The target is a GXWXG domain-containing protein from Penicillium, or possibly one domain of it: MTAIDKFFEIANAKGRIDEAAVAEIYDQLDAIPSEGLVGSWKGTSLDTGHPAHERLLEVSWAGKDFHSIDDVDPVIIYDDSGKRVVSEEFGKARIRQVIFRDVATASMVYDKLAIIDSFRRVTDDIVLGAMDSRDLNVHGTYYFYLTRNRD

The starting design is a 90-residue minibinder: GLEDALTSLEIDVYKEDDGYYAIVDLYVHLGIDFDKPPEDYEEQMKNSPKIPFQQLYKAKTEKEIKKLVKEYLENLEEIKKEYLEKWKNR

The target site combines a helical patch (Ile4, Phe7, Phe8, Asn12), strand residues (Lys42, Thr44, Tyr78, Thr123, Ile126, Tyr145, Thr147) and loops bearing Lys14, Ser81, Asp124 and Asp125. The binder covers it mainly with three strands. Every structure and binding effect described here is computed, not measured. Each mutant is compared with the template, the best design so far, which is initially the starting design.

Y21W/S48R is predicted to destabilize the complex. On the binder's second strand, Trp21 keeps tyrosine's contacts with target Phe8 and Thr123 and adds Ile126, but the loop residue Arg48 loses serine's backbone hydrogen bond to target Ser81. The pose shifts, perhaps to accommodate the larger side chains.

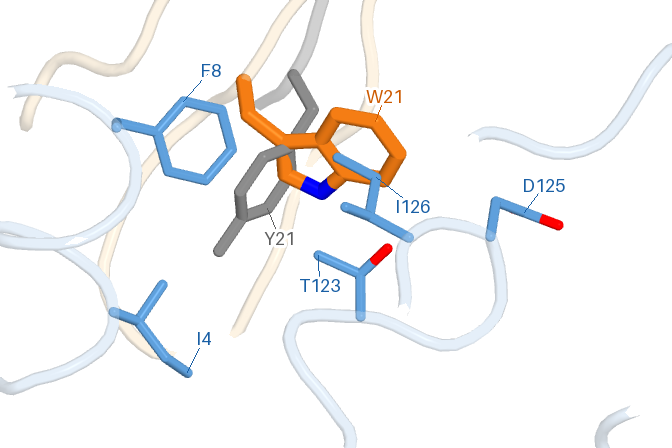
Y21W beside target Phe8, Thr123 and Ile126, with the old side chain gray, the new one orange and target residues blue. Dashes in these pictures mark polar contacts in a single prediction; the text goes by what most predictions agree on, which may be fewer bonds.

D40S/K46E is predicted to stabilize the complex and becomes the template. Both positions lie in the binder's first helix, and neither makes a steady contact before or after. The binder resettles, bringing its Tyr27 onto target Lys42 and its Pro49 onto Gly82 while giving up salt bridges to Lys42 and Arg121. These contacts do not clearly explain the gain.

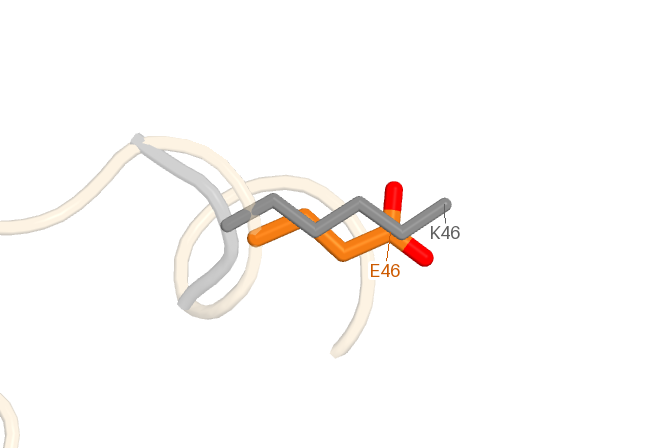
K46E, with the old binder laid onto the new pose and no target residue near enough to draw.

With L30T/L56S, the prediction is a strongly destabilized complex. Leu56, on the binder's third strand, rests against target Phe8 and Tyr145. Serine keeps the backbone hydrogen bond to Asn12 but loses Tyr145, and is probably too small and polar for this aromatic patch. Binder loop position 30 had only grazed the target.

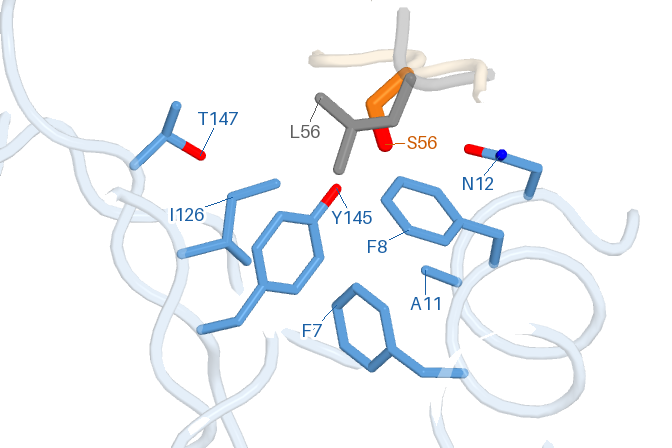
L56S among target Phe7, Phe8, Asn12 and Tyr145.

I23L/R90K is predicted to destabilize the complex. On the binder's second strand, residue 23 trades target Ile126 for Thr147, while the terminal Lys90 picks up target Leu57. The pose moves and binder Tyr27 leaves Lys42. Isoleucine's branched shape may suit the strand better, though the edits cannot be separated.

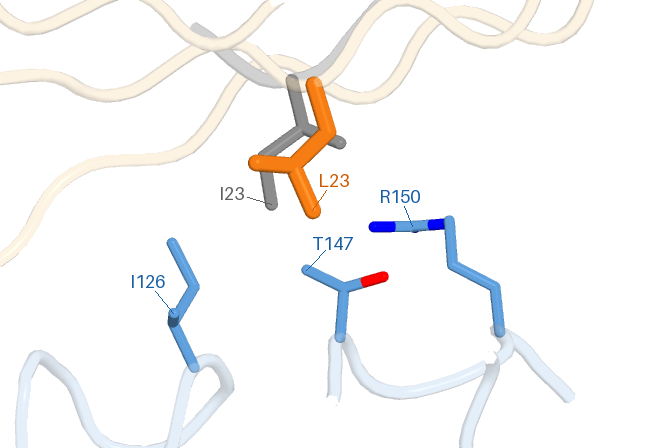
I23L near target Ile126, Thr147 and Arg150.

P49Q/Q55H also destabilizes the complex in the prediction. Binder Gln49 retains proline's contact with target Gly82 and adds a backbone hydrogen bond to Ser81. On the third strand, His55 lies against target Asn12 without glutamine's hydrogen bond. Losing that bond, or proline's stiffening of the loop, may outweigh the additions.

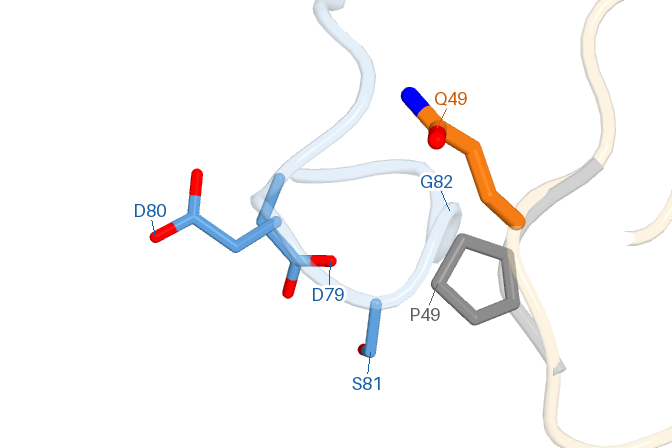
P49Q by target Asp80, Ser81 and Gly82, with the old binder laid onto the new pose.

At the same positions, P49H/Q55K is predicted to destabilize the complex markedly. Binder His49 only brushes the region around target Gly82, and Lys55 touches Asn12 without hydrogen bonding. The pose shifts, pulling binder Ile51 off Tyr78 and Gly82. A positive charge near target Lys14 could add to the cost.

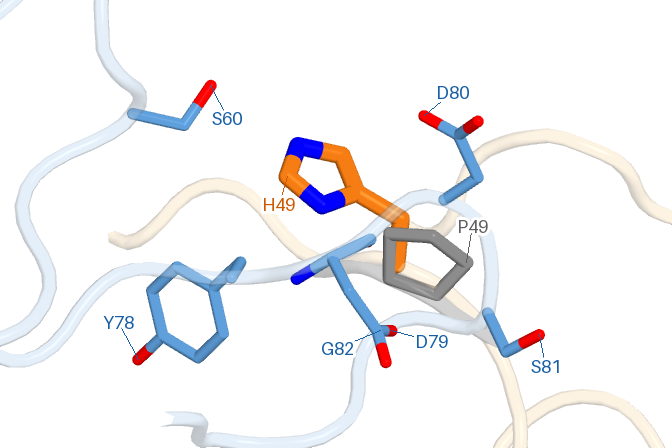
P49H near target Tyr78, Asp80 and Gly82, with the old binder laid onto the new pose.

Y27K/P52R is predicted to give a less stable complex. Binder Lys27 abandons target Lys42 for Tyr78 and the Gly82 backbone. Arg52 keeps proline's packing on Lys42 and Tyr78 and adds hydrogen bonds to target Gly43, Thr44 and Tyr78. Despite these bonds, bringing positive charges near Lys42 may be unfavorable.

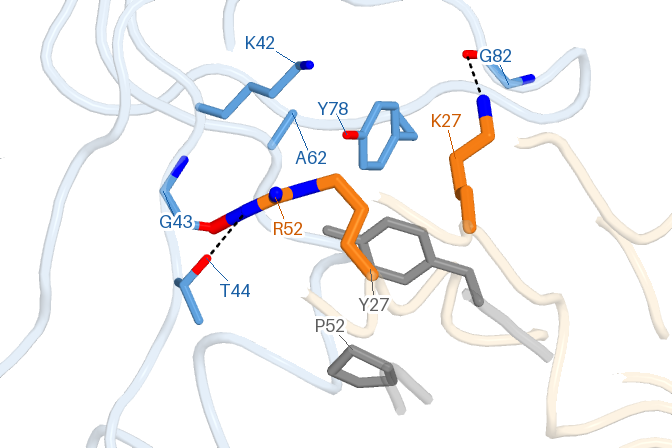
P52R and Y27K around target Lys42, Thr44, Tyr78 and Gly82, with the old binder laid onto the new pose.

For D25G/L56V, a large destabilization is predicted. Glycine removes binder Asp25's salt bridge and packing with target Lys42, and may loosen the second strand. Val56 preserves leucine's contacts with target Phe8, Tyr145 and Asn12, so the visible damage centers on Lys42, although the shorter valine could contribute.

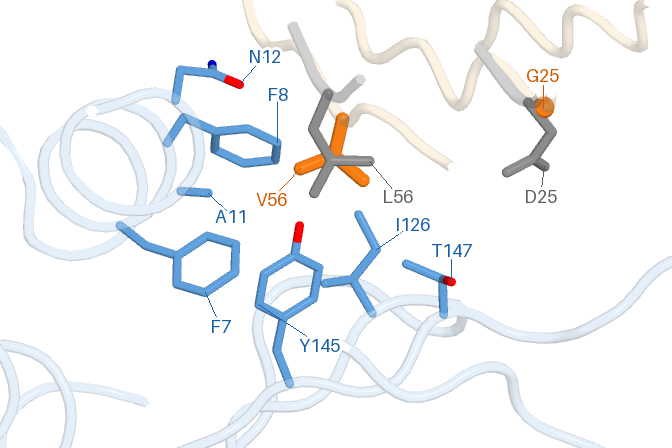
L56V, from the D25G/L56V mutant, beside target Phe8, Asn12 and Tyr145.

Y21F/K86E is predicted to stabilize the complex and is carried forward as the template. Binder Phe21 packs against target Phe8 and Thr123 as tyrosine did, so the hydroxyl seems dispensable. In the second helix, Glu86 reaches target Lys14 where lysine made no steady contact, plausibly because repulsion becomes attraction. The shifted pose also restores binder Glu10's salt bridge to Lys42.

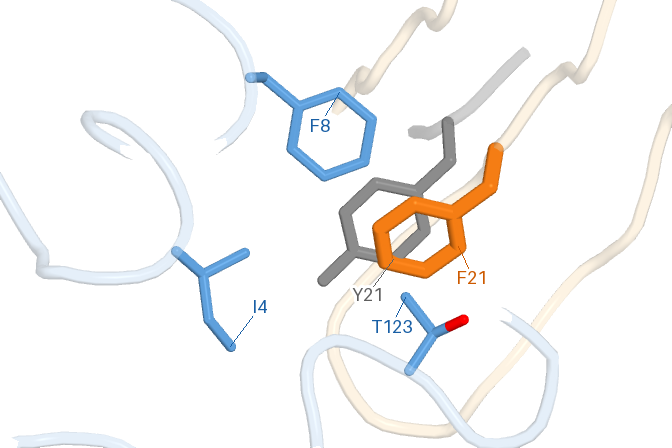
Y21F next to target Ile4, Phe8 and Thr123.

Y14W/Q55F stabilizes the predicted complex and takes over as the template. On the binder's first strand, Trp14 gives up tyrosine's contacts with target Thr123 but spans Asp125, Ile126 and Arg150, while binder Glu16 now hydrogen bonds to Thr123. Phe55 lies against target Asn12 without glutamine's hydrogen bond. Broad ring surfaces may more than repay the lost polar contacts.

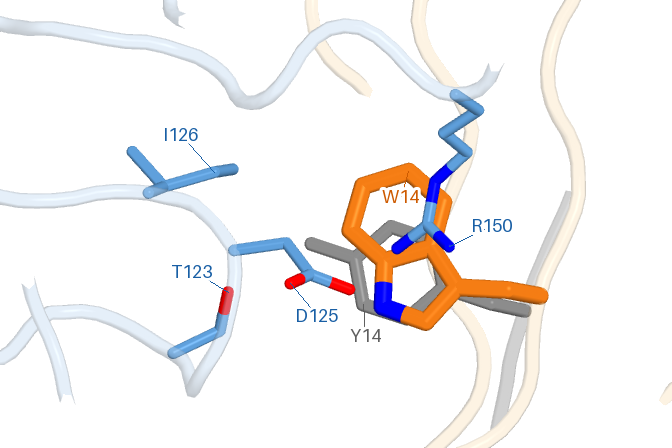
Y14W among target Thr123, Asp125, Ile126 and Arg150.

F55Y/E82A is predicted to destabilize the complex. Binder Tyr55 keeps target Asn12 and adds Lys14, but Ala82 loses glutamate's salt bridge to that lysine, and binder Glu86 lets go of it too. The new ring contact probably cannot replace the acidic grip of the second helix.

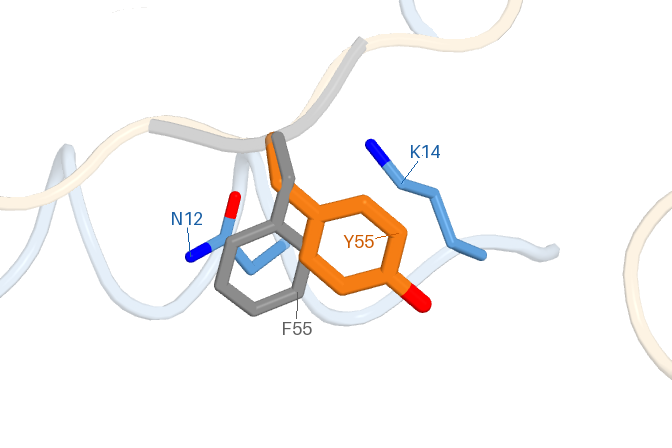
F55Y beside target Asn12 and Lys14.

Y27E/W87Y brings a sharp predicted destabilization. Binder Tyr27 and Trp87 only skim the target in this template, and their replacements make no steady contact. Elsewhere, binder Glu10 loses Lys42 and Trp14 loses Asp125 and Arg150. The effect looks indirect, perhaps because the original rings support the binder's fold.

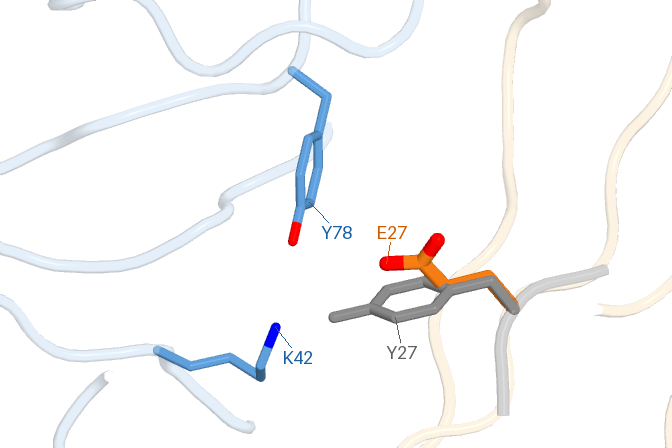
Y27E near target Lys42 and Tyr78.

W14I/L56P is predicted to destabilize the complex severely. Of tryptophan's target partners, binder Ile14 retains only Arg150. Pro56 keeps Phe8 and the Asn12 bond and adds Ala11, but loses Phe7 and Tyr145. Both hydrophobic footprints shrink, and proline may also distort the third strand.

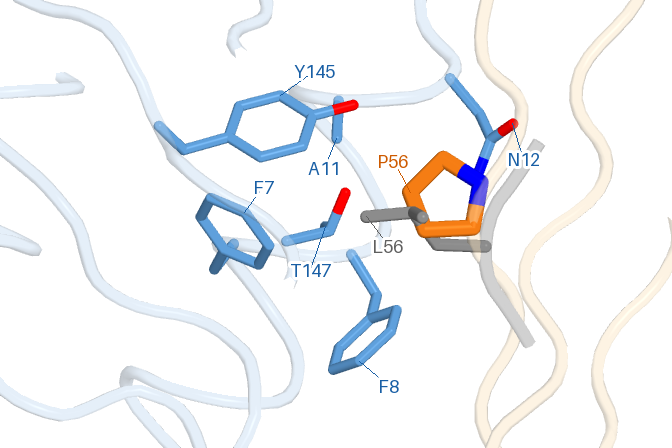
L56P among target Phe7, Phe8, Ala11 and Tyr145.

D25E/E46K lowers the predicted stability of the complex. Binder Glu25 preserves aspartate's salt bridge with target Lys42. Lys46, however, loses the backbone hydrogen bond that Glu46 makes to target Lys83 in this template, and binder Ser48 loses its bond to Gly82. Repulsion from Lys83 is a possible cause.

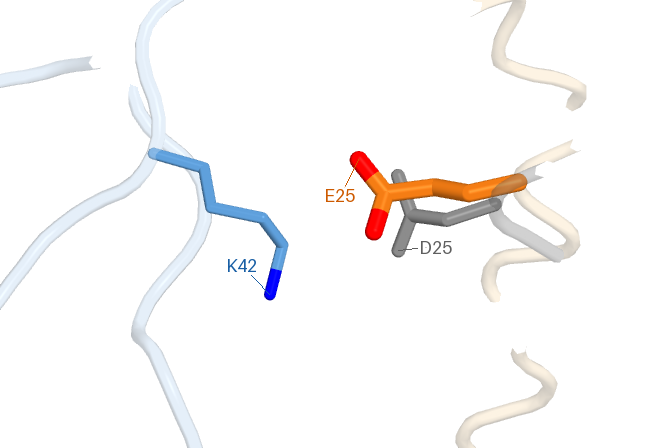
D25E beside target Lys42.

D18S/S48D is predicted to destabilize the complex. Binder loop residue Asp18 had little contact to lose, whereas Ser48 made backbone hydrogen bonds to target Ser81 and Gly82, which vanish with aspartate. Arginine also lost contact here, suggesting that this close approach suits a small, neutral residue.

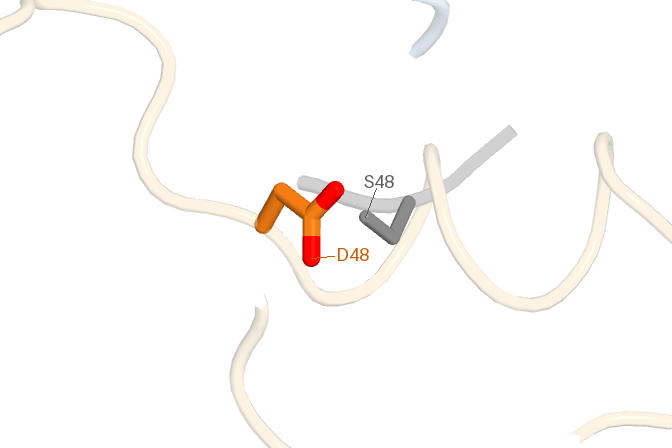
S48D, with the old binder laid onto the new pose and no target residue within drawing range.

With D12E/E16A, the complex is again predicted to be less stable. On the binder's first strand, Glu12 forms a salt bridge with target Arg150, where aspartate only packed. Ala16 forfeits the salt bridge to Arg121 and hydrogen bonds to Thr123 and the Asp124 backbone. That network seems worth keeping despite the target's nearby acids.

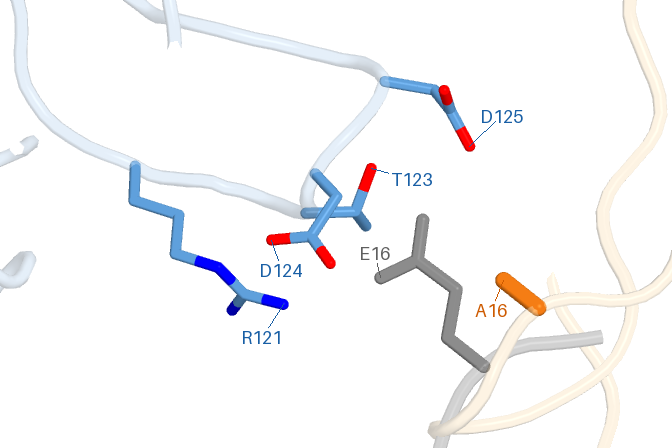
E16A near target Arg121, Thr123, Asp124 and Asp125.

F55Q/E86K, which restores two starting residues, is predicted to destabilize the complex. Binder Gln55 regains its hydrogen bond to target Asn12, but Lys86 loses glutamate's contacts with Lys14 and the Gly15 backbone. Binder Trp14 also slips off Asp125 and Ile126. The result supports Phe55 and Glu86 as a pair.

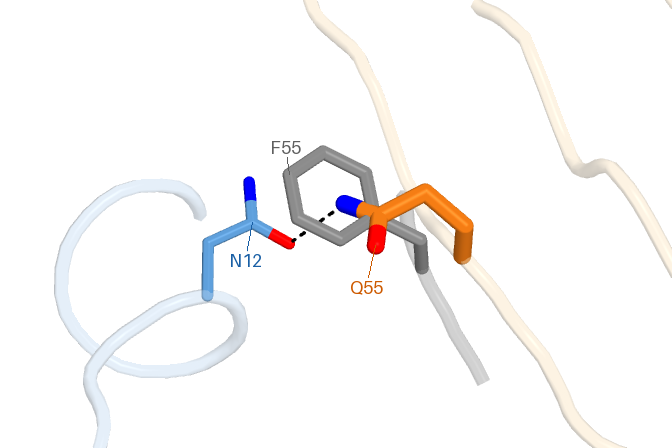
F55Q beside target Asn12.

P52L/L56M is predicted to destabilize the complex substantially. Binder Met56 keeps leucine's contacts and adds target Ile126, while position 52 remains marginal. Binder Glu46 and Ser48 lose their backbone bonds to the target. Local packing does not explain the size of the loss, though removing Pro52 may reshape the third strand.

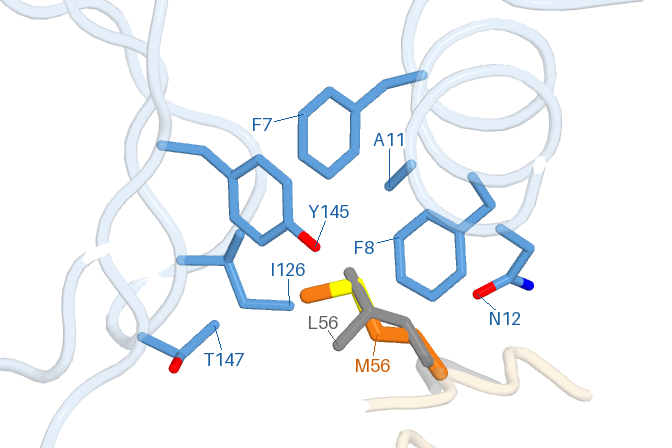
L56M among target Phe7, Phe8, Ile126 and Tyr145.

The best design carries Y14W/Y21F/D40S/K46E/Q55F/K86E, has a confidently modelled interface, and is predicted to form a far more stable complex than the start: GLEDALTSLEIDVWKEDDGYFAIVDLYVHLGIDFDKPPESYEEQMENSPKIPFQFLYKAKTEKEIKKLVKEYLENLEEIKKEYLEEWKNR

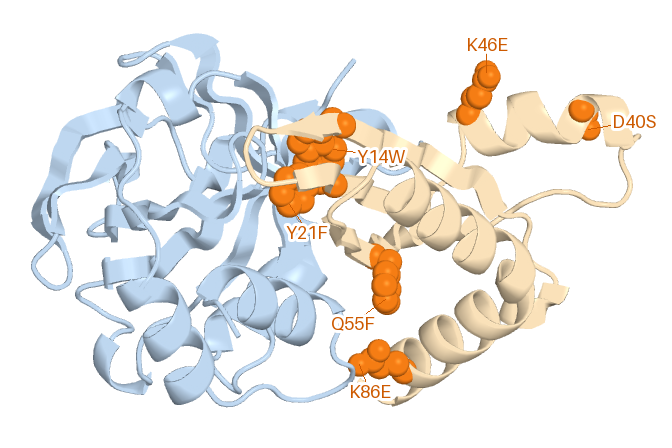
The final complex, with the target pale blue, the binder pale orange and side chains that differ from the start as orange spheres.

The predictions favor a hydrophobic center, with binder Leu56 against target Phe7, Phe8 and Tyr145, Phe21 against Phe8, Trp14 across Ile126 and Arg150, and Phe55 over Asn12. Beside them, binder Gln54 hydrogen bonds to target Thr44, Tyr145 and Thr147, and Lys58 pairs with Asp5, although neither was varied. Around this center, the favored binder offers acids to the target's basic residues: Glu10 and Asp25 to Lys42, Glu16 to Arg121, and Glu82 and Glu86 to Lys14. Binder Glu46 and a small, neutral Ser48 accompany backbone bonding to target Ser81, Gly82 and Lys83.

Because edits came in pairs, individual credit remains uncertain. Still, the predictions argue against replacing binder Leu56, since every mutant that does so fares far worse. They also disfavor removing the acids at binder positions 16, 25 and 82, placing positive charges near the target's lysines, and replacing Pro49, Pro52 or Tyr27, even where their direct contacts look minor.